Q: An arginine stands at the edge of a leucine-rich patch on the target, the ATP-binding domain of human ATP-dependent DNA helicase Q4.

The target sequence is: VMRILSGISTLLVLPTGAGKSLCYQLPALLYSRRSPCLTLVVSPLLSLMDDQVSGLPPCLKAACIHSGMTRKQRESVLQKIRAAQVHVLMLTPEALVGAGGLPPAAQLPPVAFACIDEAHCLSQWSHNFRPCYLRVCKVLRERMGVHCFLGLTATATRRTASDVAQHLAVAEEP

The starting 64-residue minibinder is: GFDREVFDLLEFLIDNYTAEEMRQRRPEVFREIRRMARRHGEPPDNAFMIFDIFVDMVEELERQ

Predicted starting complex, target first:
């Protein structure tokens, strides 16, 4: 987490339960107090996303973009993002990489970092490998200009963690 | 919930203390986190680690 503030990508392996959301909420708080910026959180669980948004502290204005939203709802969120009225944007991998993804980085506030929830989905060595996650990282780097990633996972073998860290370009410190 | 209480505590700390002052108050903060954890039936271990990481983040920002 310290490395996120210095622009270095990090992978955190935390047990399920208390504290996981704090890992992205706290850097988002610290960055937002310094300048207008956006934190992205990519999560595979659409069914939980609305609850996750409503559960953020009031000082962190949050929104989500997912396939269950109408075009009008999605555009409303994008207008808030352009106006720097959103600190944390949650989106599904499919919403990010699919048709109607995010506008180019130049049309948005600077992205401070991207959190990849369930980061083990990046690894072929994981039981839940999702090839879509590889496209997510490519889009974030190339279209959104994101160079700082925070990976979060509750479970990782040494091989899975090493593979995920390589995909996120994590420096050698755990 | 427990995570929200921890967030609110840490937000209070950055409004009132430097990173060094937060480190000096670590025993008091850990005591409060334990109380929160008991009230919510959660283990405090992740919150302890997160506090230490958070203070490091605040210190880094103070240098900028």
């Amino acid at each position: 987490v310290m490395r996120i503030l210095s622009g270095i990508s990090t992978l955190l392996v935390l047990p399920t339960g208390a504290g996981k959301s704090l890992c992205y909420q706290l850097p988002a708080l610290l960055y937002s107090r310094r300048s207008p910026c956006l934190t992205l959180v990519v999560s595979p669980l659409l069914s939980l996303m609305d609850d996750q948004v409503s559960g953020l502290p009031p000082c962190l204005k949050a929104a989500c973009i997912h396939s269950g939203m109408t075009r009008k709802q999605r555009e409303s969120v994008l207008q808030k993002i352009r106006a720097a009225q959103v600190h944390v944007l949650m989106l599904t991998p499919e919403a990010l990489v699919g048709a109607g993804g995010l506008p180019p980085a130049a049309q948005l506030p600077p992205v401070a970092f991207a959190c990849i929830d369930e980061a083990h989905c990046l690894s072929q060595w994981s039981h839940n490998f999702r090839p879509c996650y590889l496209r997510v990282c490519k889009v974030l780097r190339e279209r959104m200009g994101v160079h700082c990633f925070l990976g979060l996972t509750a479970t990782a073998t040494r091989r899975t963690a090493s593979d995920v860290a390589q995909h996120l370009a994590v420096a050698e410190e755990p | 919930g427990f995570d929200r209480e921890v967030f609110d505590l840490l937000e209070f700390l950055i409004d009132n203390y430097t990173a060094e002052e937060m480190r000096q108050r670590r025993p008091e903060v850990f005591r409060e986190i334990r109380r929160m954890a008991r009230r919510h039936g959660e283990p405090p271990d992740n919150a302890f680690m997160i506090f230490d990481i958070f203070v490091d983040m605040v210190e880094e920002l103070e240098r900028q």

How do they meet?

A: The binder's first and third helices cover target Leu22, Leu26, Leu29 and Leu30, while binder Asp15 pairs with that arginine, Arg33. All structures and outcomes here are computed, not measured.

Q: The first step is I14L+D15N, in the first helix. Binder Ile14 touches target Leu29, Leu30 and Arg33, beside that salt bridge. What happens?

A: Predicted affinity falls, so the start remains the working design. Leucine keeps the same partners, while asparagine only hydrogen-bonds to target Arg33. The lost charge may matter in this setting, but neither replacement is isolated.

Q: What about R4Y+E42Y? Binder Arg4 bonds to the backbone of target Gly55 and Leu56 and touches Pro57; binder Glu42, in a loop, meets target Ala18.

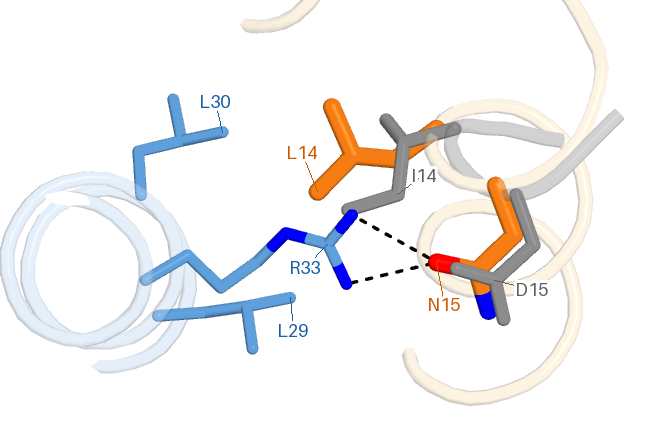
I14L+D15N is shown near target Leu29, Leu30 and Arg33, with old side chains gray, new ones orange and target residues blue. Throughout, dashed lines are the polar contacts of just the one model drawn; a bond that most other predictions lack is treated as absent in the text.

A: R4Y+E42Y ranks worse. Both tyrosines preserve those contacts, leaving the decline unexplained.

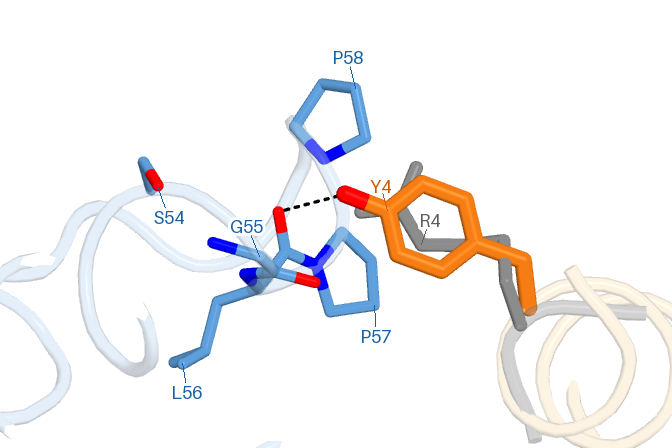
R4Y is shown beside target Ser54 through Pro58.

Q: And R4L+D56T? Binder Arg4 has those same partners, and Asp56, in the third helix, rests against target Met2.

A: Predicted affinity is far lower. Leucine retains target Pro57 but loses the backbone bonds, and threonine only grazes target Ile4. Either replacement could be responsible.

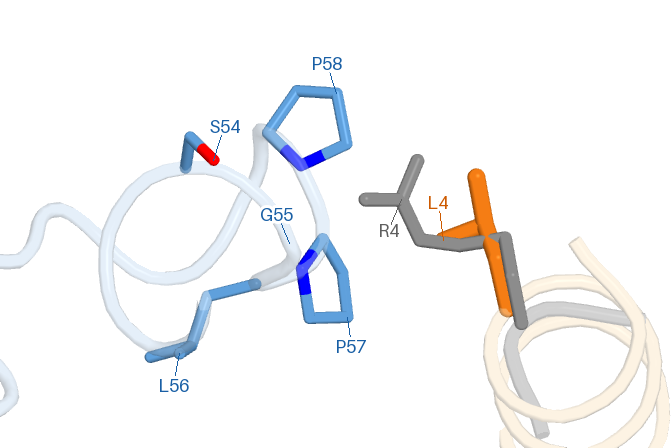
R4L is shown beside target Ser54 through Pro58.

Q: F2I+E42I changes two binder residues that touch target Ala18. How does it fare?

A: It ranks far worse. No reliable binding arrangement emerges, so there are no contacts to interpret.

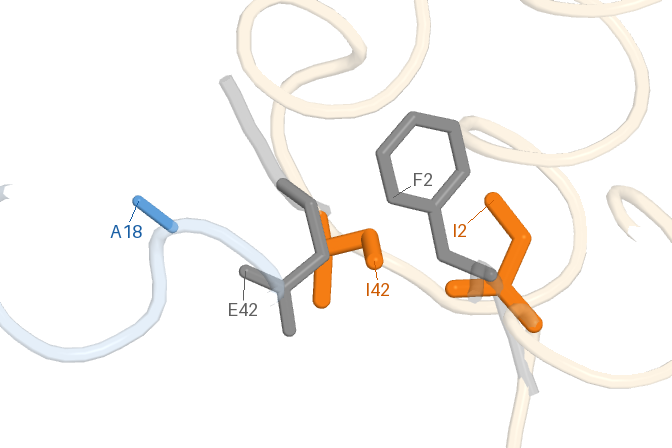
F2I+E42I is shown with target Ala18.

Q: Next is E11L+E42Y+I53E+D56N. The old residues touch target Leu29, Ala18, Val1 and Met2, respectively.

A: Predicted affinity is about the same, and the working design stays. Leucine and glutamate keep their positions' partners, tyrosine meets target Gly17, and asparagine brushes target Arg3. The effects may be small or may cancel.

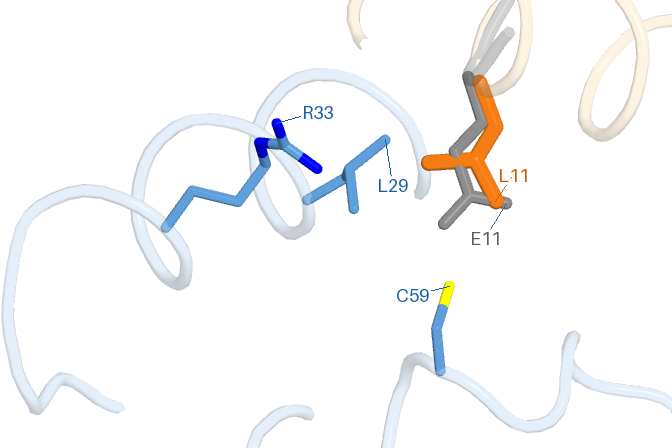
E11L is shown with target Leu29, Arg33 and Cys59.

Q: What of R4N+M57V? Binder Arg4 holds the loop around target Pro57, and binder Met57 lies among target Val1, Leu5, Pro27 and Leu30.

A: This is expected to hurt greatly, and the binder's placement becomes uncertain. Short, branched valine may lack methionine's reach and suits helices less well, though its effect is not isolated.

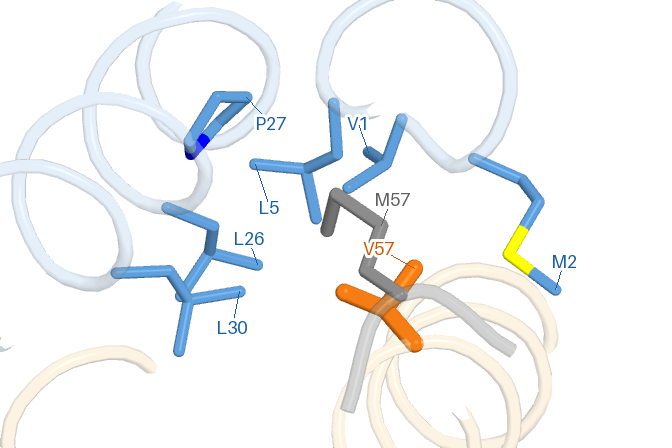
M57V is shown with target Val1, Leu5, Pro27 and Leu30.

Q: How about F2L+E11L+A47L+L61M? Binder Phe2 touches target Ala18, binder Glu11 touches target Leu29, and binder Leu61 meets target Leu5, Leu30 and Arg34. Binder Ala47 has no consistent partner.

A: Predicted affinity rises sharply, and this becomes the working design. Binder Leu47 now reaches target Ala18, the other new leucines keep their positions' partners, and methionine retains target Leu30 and Arg34. Added nonpolar coverage, including leucine rather than a charge against target Leu29, plausibly contributes, but no single replacement can take the credit.

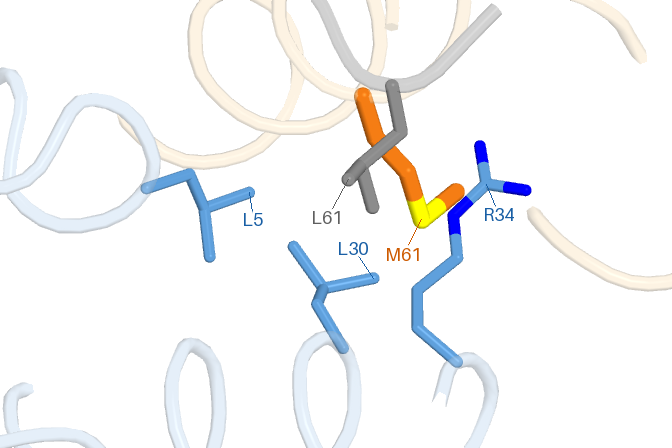
L61M is shown with target Leu5, Leu30 and Arg34.

Q: Next is M49L+M57Y. Binder Met49 touches target Leu14, and binder Met57 now touches target Met2, Pro27 and Leu30.

A: The variant is expected to be a much weaker binder. Leucine scarcely reaches target Leu14, while tyrosine adds contacts, including a backbone hydrogen bond to target Val1. The ring may fit awkwardly, or the shorter leucine may cost useful packing.

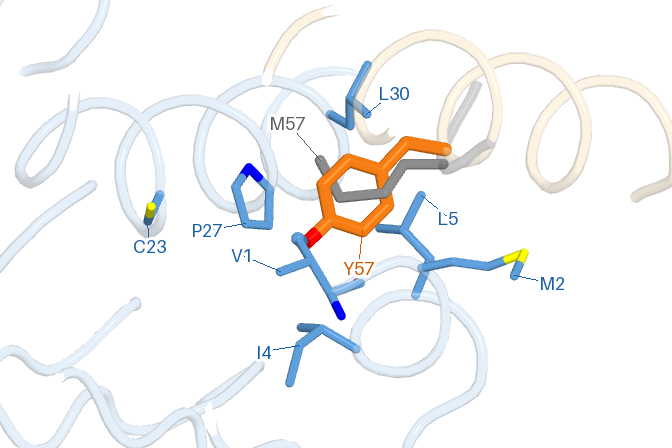
M57Y is shown with target Val1, Met2, Leu5, Pro27 and Leu30.

Q: And D15N+E28A? Binder Asp15 pairs with target Arg33; binder Glu28, in the second helix, makes no lasting target contact.

A: It ranks worse. The salt bridge again becomes a hydrogen bond, and alanine finds no partner. Weaker attraction to the arginine is a possible cost, as is an indirect effect of alanine.

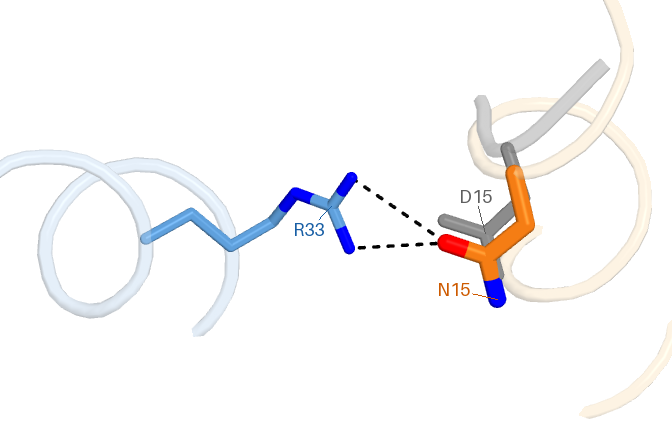
D15N is shown with target Arg33.

Q: What about R4Q+N46T+L47M+M57W? In order, the old residues meet target Pro57 and Pro58; Leu14 and the backbone of Pro15 and Ala18; Ala18; and Met2, Pro27 and Leu30.

A: Predicted affinity falls steeply. Glutamine keeps target Pro57, and methionine and tryptophan broaden their contacts, but threonine loses asparagine's backbone bonds. That loss or another bulky ring at binder position 57 could explain it.

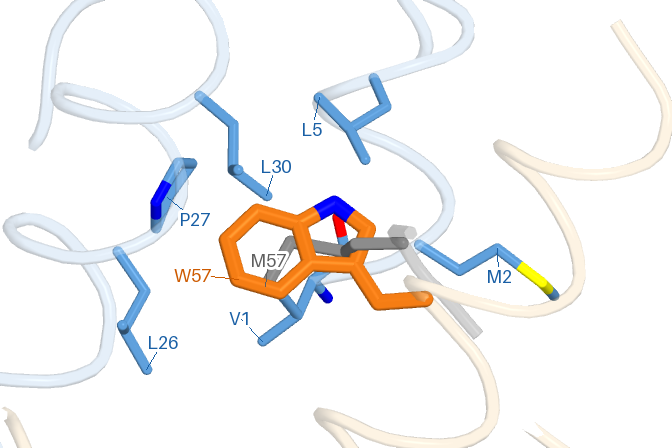
M57W is shown with target Val1, Met2, Leu5, Leu26, Pro27 and Leu30.

Q: Next is R4G+I14L. Binder Arg4 lies against target Pro57 and Pro58, and binder Ile14 against target Leu30.

A: It ranks slightly better and becomes the working design. Glycine has no stable contact, while leucine spans target Leu29, Leu30 and Arg33. The wider packing may help, and the binder's arginine appears dispensable here.

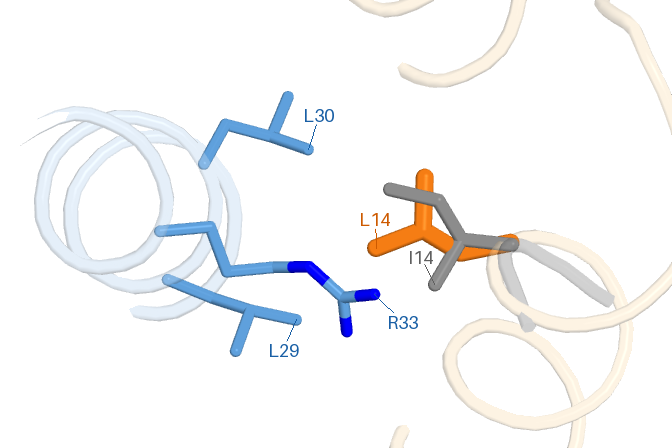
I14L is shown with target Leu29, Leu30 and Arg33.

Q: How does D3E+M61L fare? Binder Asp3 hydrogen-bonds to target Ser21 and the Gly19 backbone and touches Leu22; binder Met61 touches target Leu30.

A: Predicted affinity is lower. Glutamate bonds to the backbone of target Gly19 and Lys20 but loses Ser21, while leucine adds target Leu5 and Arg34. The missing serine bond may outweigh the added packing.

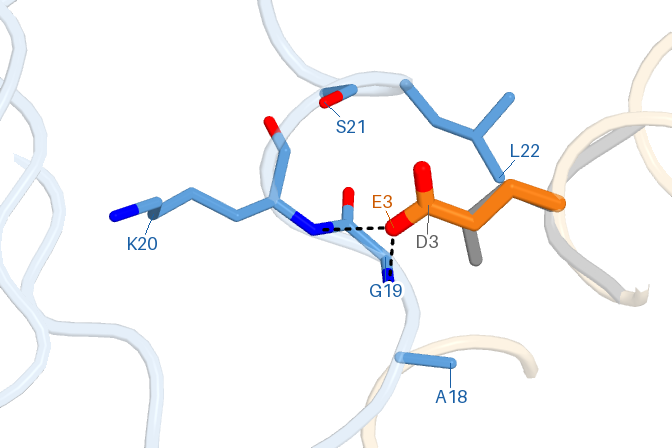
D3E is shown beside target Ala18 through Leu22.

Q: And N46L+L47T+F54L+D56W? Binder Asn46 and Leu47 meet the loop around target Ala18, binder Phe54 covers target Leu26 and Leu30, and binder Asp56 touches target Val1.

A: These are expected to hurt badly, and no dependable complex is predicted. Leucine can supply neither asparagine's side-chain hydrogen bonds nor phenylalanine's broad surface, but the cause remains uncertain.

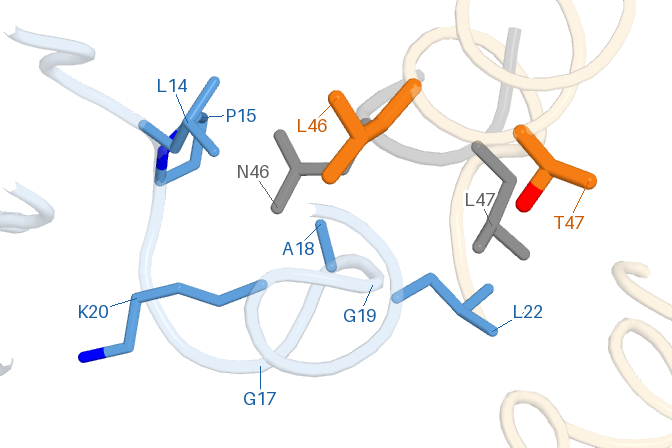
N46L+L47T is shown with target Leu14, Pro15, Ala18 and Gly19.

Q: What of D3Q+M61E? Binder Asp3 meets target Gly19, Ser21 and Leu22, and binder Met61 meets target Leu30.

A: The ranking is essentially unchanged, so neither is kept. Glutamine preserves the bonds to target Gly19 and Ser21, and glutamate forms a salt bridge with target Arg34. Hydrogen bonding may matter more than charge at binder position 3, unless the new bridge masks a loss.

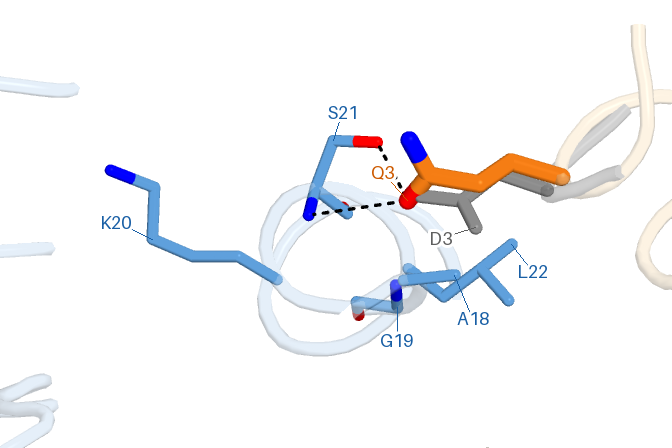
D3Q is shown beside target Ala18 through Leu22.

Q: Next is M57D+E60V. Binder Met57 touches target Met2, Pro27 and Leu30; binder Glu60 lies along target Arg3 and Leu5 and bonds to Ser6.

A: Predicted affinity holds roughly level, and the working design stays. Aspartate bonds to the backbone of target Ile4 and Leu5, while valine loses target Ser6. The new bonds may offset the lost contacts.

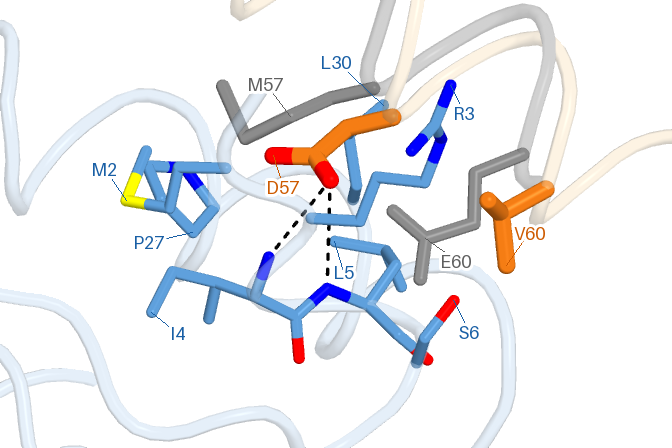
M57D+E60V is shown with target Met2 through Ser6, Pro27 and Leu30.

Q: How about D15N+I53M? Binder Asp15 pairs with target Arg33, and binder Ile53 touches target Met2 and Leu12.

A: Predicted affinity is slightly higher, and both enter the working design. Asparagine hydrogen-bonds to the arginine, and methionine keeps isoleucine's partners. Since the earlier pairs containing D15N rank worse, flexible methionine may fit better, though the surrounding binder also differs.

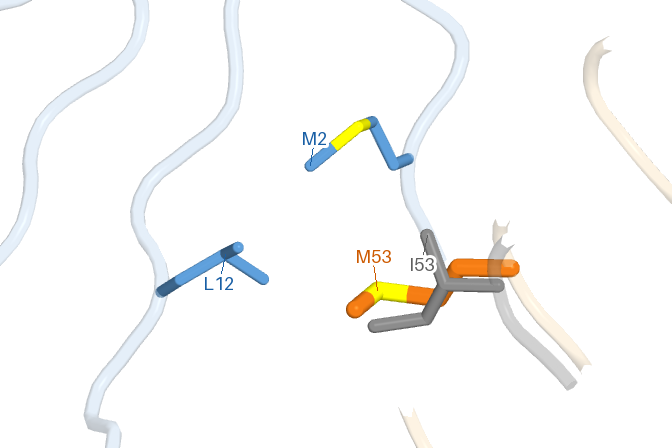
I53M is shown with target Met2 and Leu12.

Q: And M57Q+E60V? Binder Met57 touches target Met2, Leu5, Pro27 and Leu30, and binder Glu60 meets target Arg3, Leu5 and Ser6.

A: It ranks about the same and is not kept. Glutamine bonds to the backbone of target Met2, Ile4 and Leu5, while valine touches only target Leu5. Again, polar bonds seem to compensate for lost packing.

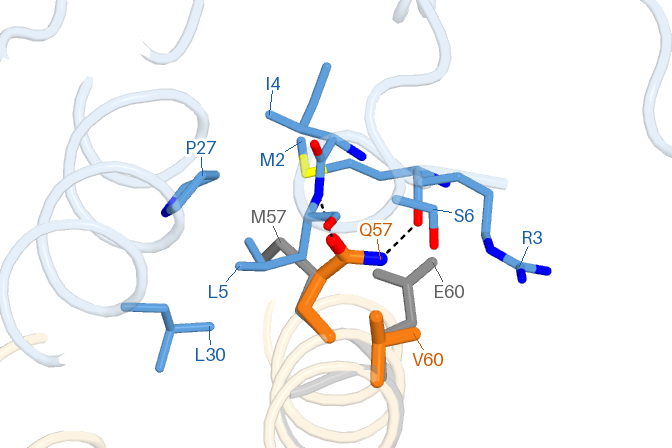
M57Q+E60V is shown with target Met2 through Ser6, Pro27 and Leu30.

Q: Which design ranks best overall?

A: The one carrying F2L+R4G+E11L+I14L+D15N+A47L+I53M+L61M: GLDGEVFDLLLFLLNNYTAEEMRQRRPEVFREIRRMARRHGEPPDNLFMIFDMFVDMVEEMERQ

Its predicted affinity is far higher than the start's, and its interface is modelled with confidence.

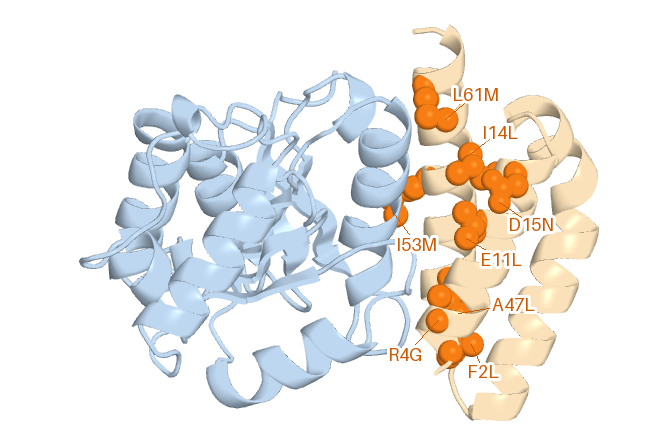
The whole complex is shown with the target pale blue, the binder pale orange and side chains differing from the start as orange spheres.

Q: What does this target want from a binder?

A: The predictions favor a nonpolar face over the target's leucines: binder Phe7 and Phe54, flanked by Leu10, Leu11, Leu14 and Ile50. Binder Leu2 and Leu47 cover target Ala18, and methionines at binder positions 49, 53, 57 and 61 extend the packing. Some of this rests on contacts alone, since binder Phe7, Leu10 and Ile50 never vary.

Around that face, they favor hydrogen-bonding side chains: binder position 3 for target Gly19 and Ser21, binder Asn46 for the backbone of target Pro15 and Ala18, and aspartate or, in some settings, asparagine at binder position 15 for target Arg33.

They disfavor combinations that remove binder Asn46, put glutamate at its position 3, or put valine or a large ring at its position 57, where polar residues that reach the target backbone appear tolerated. Every step combines replacements, so these preferences remain inferences.